Student: The target is a DUF5611 domain-containing protein from Methanomicrobia: MGENISEYKFKRGFKPENERIRGIMEDIFEVKPAENGGKLTLRYGAIKELKAWVEDKKLFVETSSDLSVKDEKLILDTNKRFRDFLEEATGYTAKERLKAAKKAVAGE

The starting binder is a nanobody: QLQLVESGGGLVQAGGSMRLSCAASGSIIGYYIGWHRQAPGKQRELVAAILGGDTVYDDSVKGRFTISRDNTKNTVYLQMNSLKVEDTAVYYCARMDFLNLEPKYWGQGTQVTVSS

Predicted structure:
Amino acid sequence: MGENISEYKFKRGFKPENERIRGIMEDIFEVKPAENGGKLTLRYGAIKELKAWVEDKKLFVETSSDLSVKDEKLILDTNKRFRDFLEEATGYTAKERLKAAKKAVAGE
Amino acid sequence: QLQLVESGGGLVQAGGSMRLSCAASGSIIGYYIGWHRQAPGKQRELVAAILGGDTVYDDSVKGRFTISRDNTKNTVYLQMNSLKVEDTAVYYCARMDFLNLEPKYWGQGTQVTVSS
Repeated sequence: MGENISEYKFKRGFKPENERIRGIMEDIFEVKPAENGGKLTLRYGAIKELKAWVEDKKLFVETSSDLSVKDEKLILDTNKRFRDFLEEATGYTAKERLKAAKKAVAGE
Repeated sequence: QLQLVESGGGLVQAGGSMRLSCAASGSIIGYYIGWHRQAPGKQRELVAAILGGDTVYDDSVKGRFTISRDNTKNTVYLQMNSLKVEDTAVYYCARMDFLNLEPKYWGQGTQVTVSS
């Protein structure tokens, strides 16, 4: 399992601002992200690298997994924090994002 | 290479039950494992997925289908109850990323046909 880049829209009232995203990353993952070239990067749990940035009023997120992590409790905690991050950042729930993912699986 | 082998499909009367199995040749720890289905003339769509104790279901199957996992057999099951003609499809097992439910590996599929 390698890297994935996803793009997300912001719900009305959720501003596409790097400093807001940084604050959410710090709060949710309890780690200070590094910043390089406008992209925020952190490591947490079963995520080897989470890279997030705002471009064209969208949130871009690139992840790579740490496949050496086998602790299911840590994996589930990591998954929950990632879902919370996306919801706090974008305003869309996991259910709403699942709907968008179903369209992508169907292909265009 | 990871192999996903579905079994348990077939013909069943509406209102009946069926259990699908997906045996994995590689680790299922740390991944969503689940089922997509493709009805004739339709797009492949997620039905259910499991990661640890957390489950995801499509609204059309909630309360009728149950996904479960047996780690000792490296196998995922889909118990399908109260089957409807609309559930007729090829059901595919998939291993998906634990963060975004993106399928990376697919089984060959098993046909489920529900007759009225």

Tutor: Every structure and binding outcome here is a prediction, and none is measured.

Student: What does Asn100Glu do in the binder's CDR3, numbering sequentially along each chain?

Tutor: This variant is far less likely to bind, by the model. Asn100 only grazes the target's Asn4 and Ser6, and with glutamate the binder cannot be placed reliably. The longer, charged side chain may be hard to accommodate where the target limits its access to water. The starting design remains the reference, the best so far, on which the next edit is made.

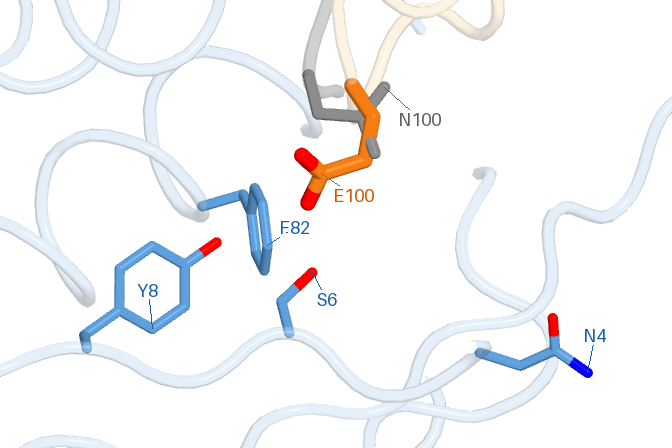
Asn100Glu, with the old side chain in gray, the new one in orange, and the target's Asn4, Ser6, Tyr8 and Phe82 in blue. Throughout, dashed lines are the polar contacts of just the one model drawn; the discussion ignores those that don't recur across predictions.

Student: And Asn100Thr, at the same position?

Tutor: Predicted affinity increases, and Thr100 enters the reference. Where asparagine brushes the target's Asn4 and Ser6, threonine brushes Ser6 and Thr63. Such light contacts do not explain the gain, though a compact, branched side chain with a methyl group may fit this spot more easily.

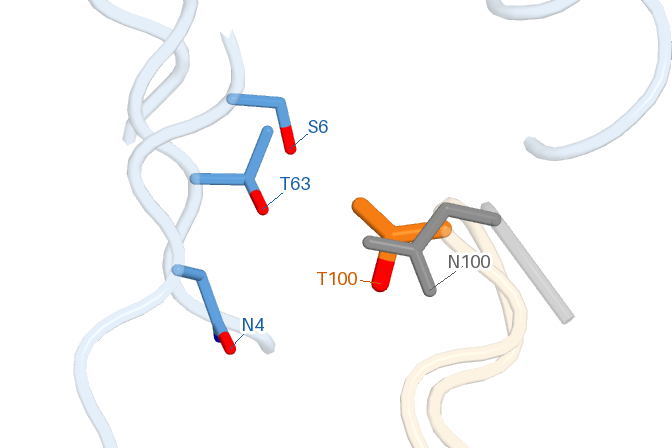
Asn100Thr beside the target's Asn4, Ser6 and Thr63.

Student: What about Gly52Ile, in CDR2?

Tutor: The modelled interaction gets stronger. Glycine has no side chain and hardly reaches the target's Glu72, whereas isoleucine rests against Glu72, Ile75 and Leu76 on a target helix. The binder's neighboring Leu51 also gains contact with Ile75. Covering this largely nonpolar patch probably accounts for the improvement, and Ile52 joins Thr100 in the reference.

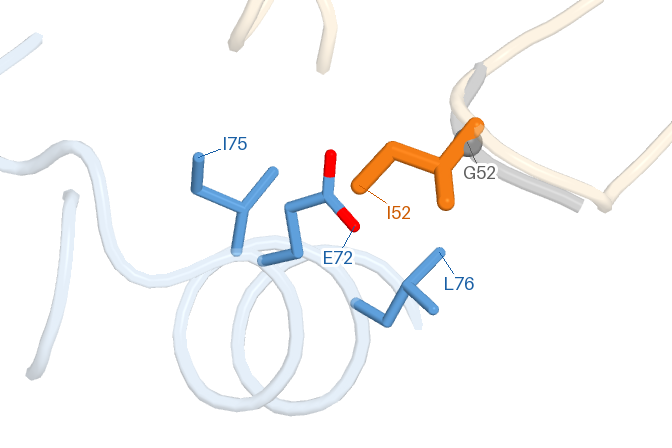
Gly52Ile with the target's Glu72, Ile75 and Leu76.

Student: How does Leu99Tyr fare in CDR3?

Tutor: It is predicted to bind much worse, so Leu99 stays. Leucine nestles among the target's Ile47, Thr63, Thr78 and Phe82, while the tyrosine variant has no dependable bound arrangement. A pocket that suits leucine plausibly lacks room for a rigid ring tipped with a hydroxyl.

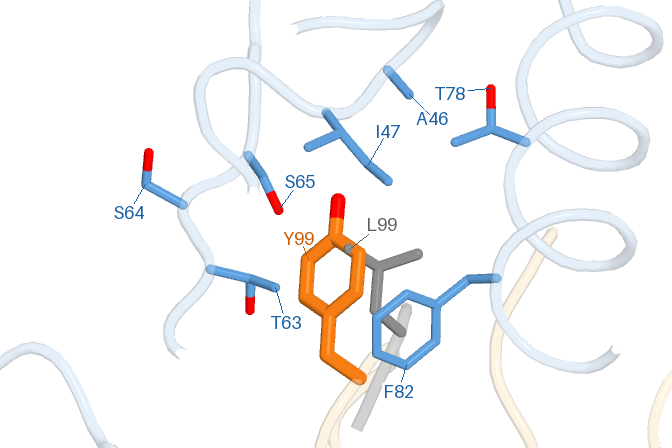
Leu99Tyr among target residues including Ile47, Thr63, Thr78 and Phe82.

Student: What happens next door, with Phe98Ser?

Tutor: Predicted affinity decreases sharply. Phe98 lies against the target's Ala46, Ile75, Thr78 and Asn79, and its backbone hydrogen bonds to Asn79. With serine, the model cannot settle on a placement. Serine could offer the same backbone bond, so the missing bulk of the ring is the likelier cause. The reference keeps Phe98.

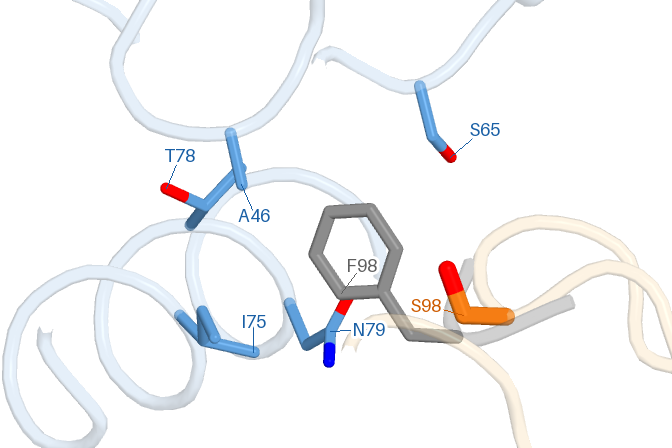
Phe98Ser with the target's Ala46, Ser65, Ile75, Thr78 and Asn79.

Student: Glu102Lys reverses a charge in CDR3. What follows?

Tutor: The variant is about as likely to bind as the reference, by the model, and is not carried forward. Glutamate skims the target's Asn4, while lysine hydrogen bonds to Ser6 and the backbone of Ile5. These bonds may simply replace ones to water, leaving little net benefit.

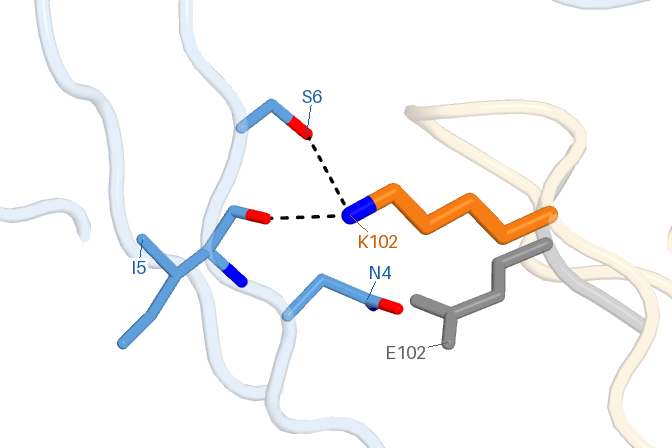
Glu102Lys near the target's Asn4, Ile5 and Ser6.

Student: What does Thr100Tyr do in the same loop?

Tutor: The modelled interaction gets far weaker, and Thr100 is retained. In the reference, threonine lightly touches the target's Asn4, Ser6, Tyr8, Thr63 and Phe82. Tyrosine yields no trustworthy complex. With so many neighbors close by, a large ring probably has nowhere to go, which would fit the result for glutamate too.

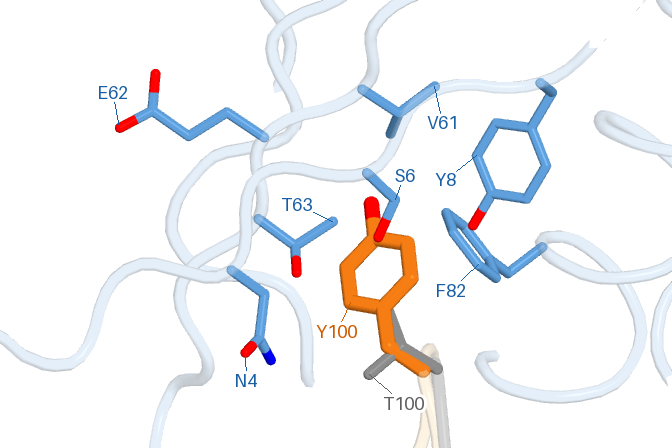
Thr100Tyr laid onto the earlier design's pose, with target residues including Asn4, Ser6, Tyr8, Thr63 and Phe82.

Student: How about Gly30Asn, in CDR1?

Tutor: This variant is predicted to bind better and becomes the reference. Glycine makes only faint contact with the target's Ile75. Asparagine reaches a target loop, leaning on Leu67 and hydrogen bonding to Lys70 and the backbone of Val69. Its amide can both donate and accept hydrogen bonds, which likely suits a loop with exposed backbone. Elsewhere, the binder's Ile29 gains contact with the target's Glu72, and its Phe98 with Ser65, while its Arg69 loses a salt bridge to Glu72.

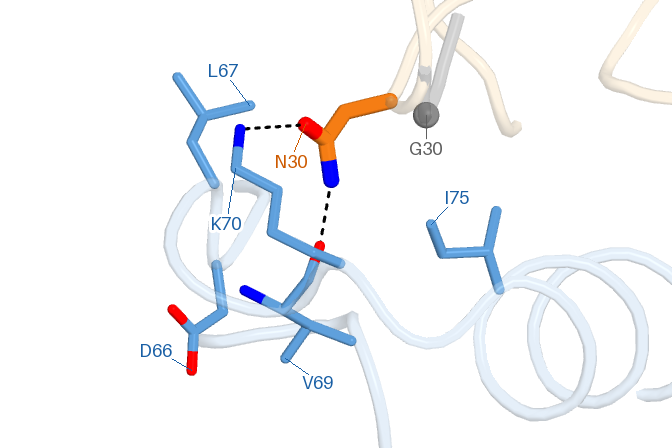
Gly30Asn with the target's Asp66, Leu67, Val69, Lys70 and Ile75.

Student: Back in CDR3, what comes of Glu102Arg?

Tutor: Predicted affinity is essentially unchanged, so Glu102 stays. Arginine turns a glancing contact with the target's Asn4 into closer packing and, like lysine, bonds to Ser6 and the Ile5 backbone. For both, the cost of shedding water and fixing a long, flexible side chain may cancel the gain.

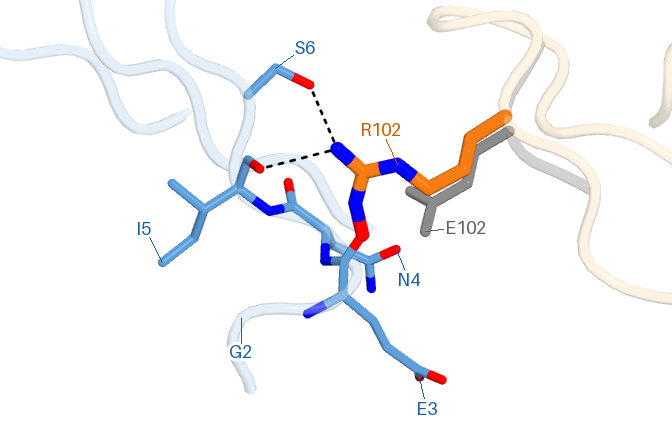
Glu102Arg alongside the target's stretch from Gly2 to Ser6.

Student: And Thr100Val, which swaps a hydroxyl for a methyl?

Tutor: It is predicted to bind about equally well, and the reference keeps threonine. Thr100 now sits against the target's Phe82, whereas valine sits against Asn4. The binder's Asn30 trades its Leu67 packing and Lys70 bond for Ile75 packing and a bond to the Leu67 backbone, and its Asp97 gains a hydrogen bond to the target's Ser65. The tie suggests that a small, branched shape matters more here than the hydroxyl.

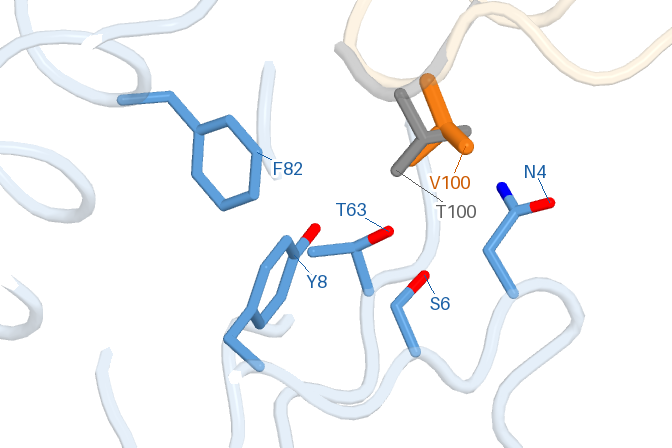
Thr100Val amid the target's Asn4, Ser6, Tyr8, Thr63 and Phe82.

Student: What is the effect of Leu51His, in CDR2?

Tutor: By the model, binding becomes much less likely. Leu51 covers Ile75, Leu76 and Asn79 on the target helix, and with histidine the binder's position is uncertain. A flat, polar ring is probably a poor substitute for leucine against those aliphatic side chains. Leu51 is kept.

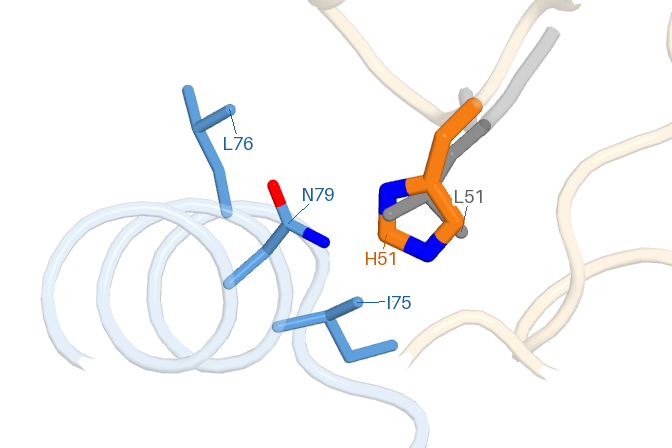
Leu51His facing the target's Ile75, Leu76 and Asn79.

Student: How does Tyr32Gln turn out in CDR1?

Tutor: Predicted affinity falls steeply, and the edit is dropped. Tyr32 only just reaches the target's Asn79, yet the glutamine variant gives no reliable complex. That slight contact does not explain the loss. The ring might support the binder's own loops, but this is conjecture.

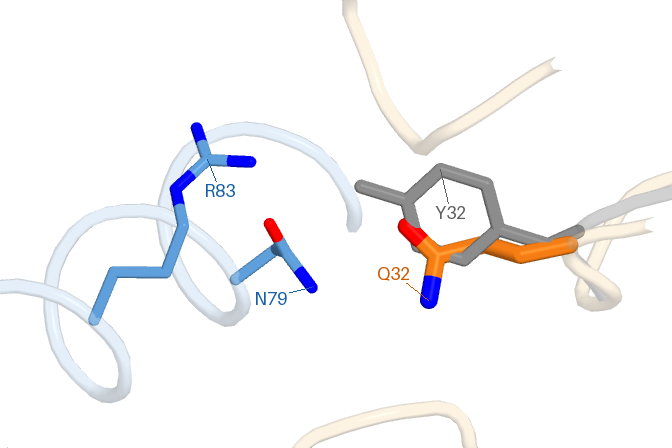
Tyr32Gln near the target's Asn79 and Arg83.

Student: What about Asp97Tyr, in CDR3?

Tutor: The modelled interaction gets weaker, so Asp97 remains. Aspartate both touches and hydrogen bonds to the target's Asn4, and tyrosine keeps only the packing. The binder's Asn30 also loses its Leu67 contact and Lys70 bond, and its Phe98 exchanges the target's Ile75 for Ile47. New contacts, from binder Ile29 to target Ile75 and from binder Tyr31 to target Ser65, apparently fail to compensate. The larger residue may shift how the loops sit.

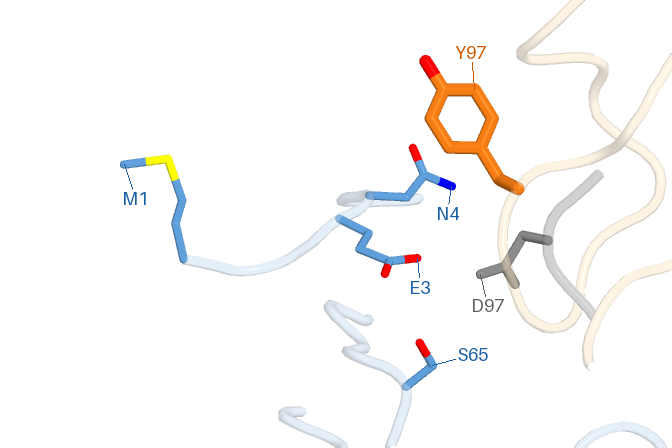
Asp97Tyr with the target's Met1, Glu3, Asn4 and Ser65.

Student: What does the model make of Leu99Arg, also in CDR3?

Tutor: The variant is predicted to bind far worse and is set aside. Leucine's fit among the target's Ile47, Thr63, Thr78 and Phe82 gives way to an unresolved placement. Burying a long, charged side chain there is probably costly. Together with the tyrosine result, this points to a pocket for a medium-sized hydrophobic residue.

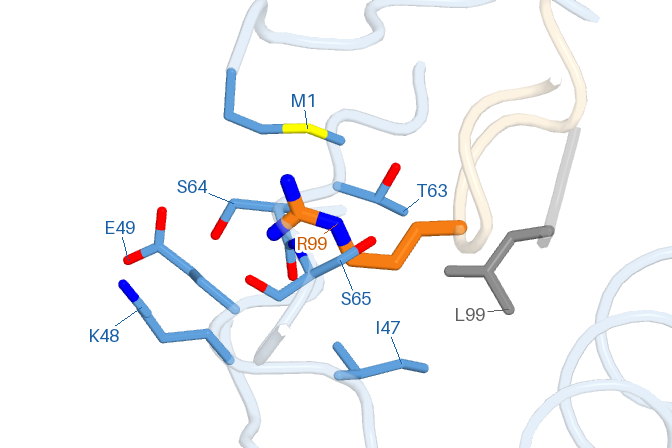
Leu99Arg laid onto the earlier design's pose, with target residues including Ile47, Lys48, Glu49 and Thr63.

Student: And Lys104Leu, toward the end of CDR3?

Tutor: The modelled interaction holds about steady, and Lys104 stays. Lysine hydrogen bonds to the target's Asn4, which leucine merely brushes. Meanwhile the binder's Ile29 picks up the target's Ile75, and its Arg69 regains the salt bridge with Glu72. Either the lost bond is worth little or those gains offset it.

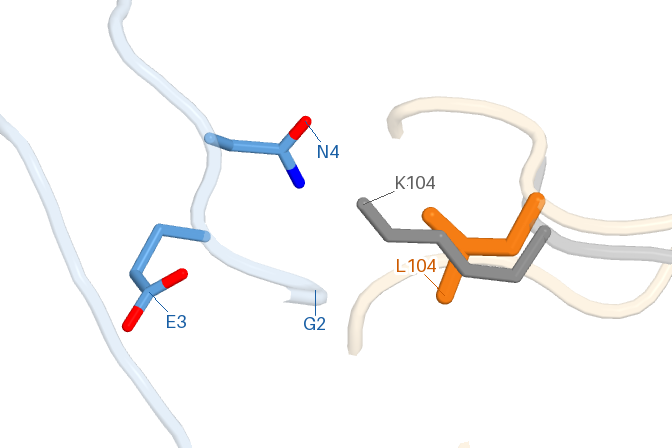
Lys104Leu beside the target's Gly2, Glu3 and Asn4.

Student: What happens with Ile52Trp, in CDR2?

Tutor: There is a large decrease in predicted affinity, so Ile52 is kept. Tryptophan still meets the target's Glu72 and Leu76 but loses Ile75. The binder's Ile29 comes away from Glu72, and its Asp54 swaps contact with Leu76 for a salt bridge to the target's Arg83. It seems that glycine leaves this site underfilled, while tryptophan is too bulky to seat well on the helix.

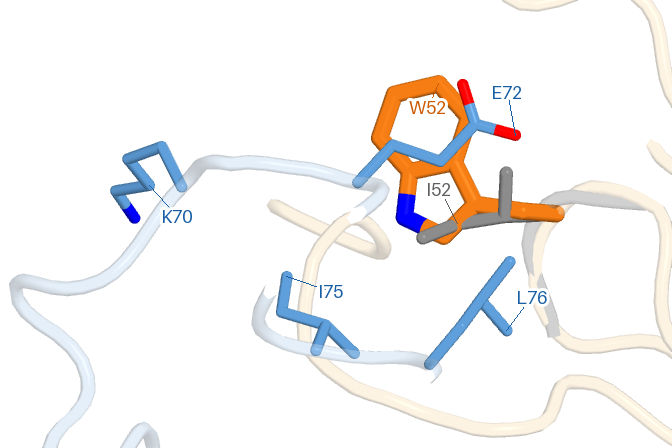
Ile52Trp with the target's Lys70, Glu72, Ile75 and Leu76.

Student: Which design is best overall?

Tutor: The one combining Gly30Asn, Gly52Ile and Asn100Thr, which is predicted to bind far better than the start: QLQLVESGGGLVQAGGSMRLSCAASGSIINYYIGWHRQAPGKQRELVAAILIGDTVYDDSVKGRFTISRDNTKNTVYLQMNSLKVEDTAVYYCARMDFLTLEPKYWGQGTQVTVSS

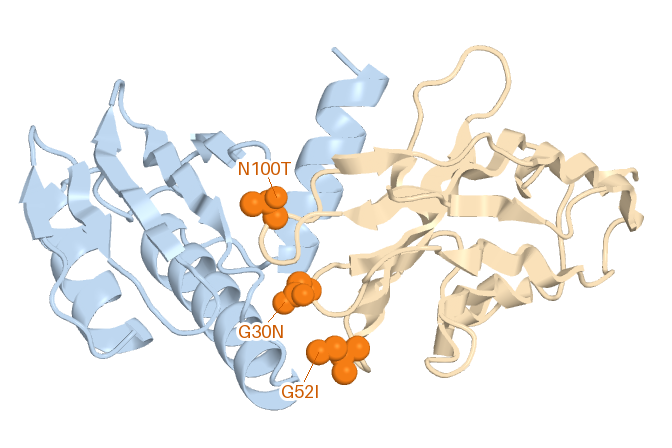
The final complex, with the target in pale blue, the binder in pale orange, and the side chains of Asn30, Ile52 and Thr100 as orange spheres.

Student: So what does this target want from a binder?

Tutor: The predictions favor a closely fitted hydrophobic center. In CDR3, that means the ring of Phe98 against the target's Ala46, Ile75, Thr78 and Asn79, with Leu99 beside the target's Ile47 and Phe82. Position 100 does best with a small, branched, uncharged residue, threonine or valine. In CDR2, the medium-sized aliphatic Leu51 and Ile52 cover the target helix around Ile75 and Leu76.

Around that center, they favor the binder's polar Asn30, bonding to the target loop at Val69 and Lys70, and its Asp97, bonding to the target's Asn4. Tyr32 is worth keeping despite its slight contact. The binder's Glu45 and Asp58 also form salt bridges with the target's Lys102, and its Asp59 with Lys95, though no variant tests them.

The predictions argue against tyrosine at binder positions 97, 99 and 100, tryptophan at 52, arginine at 99, glutamate at 100, and the polar replacements tried at 32, 51 and 98. Hydrogen bonds gained at 102 or lost at 104 make little predicted difference, so an extra contact alone is not enough to favor an edit.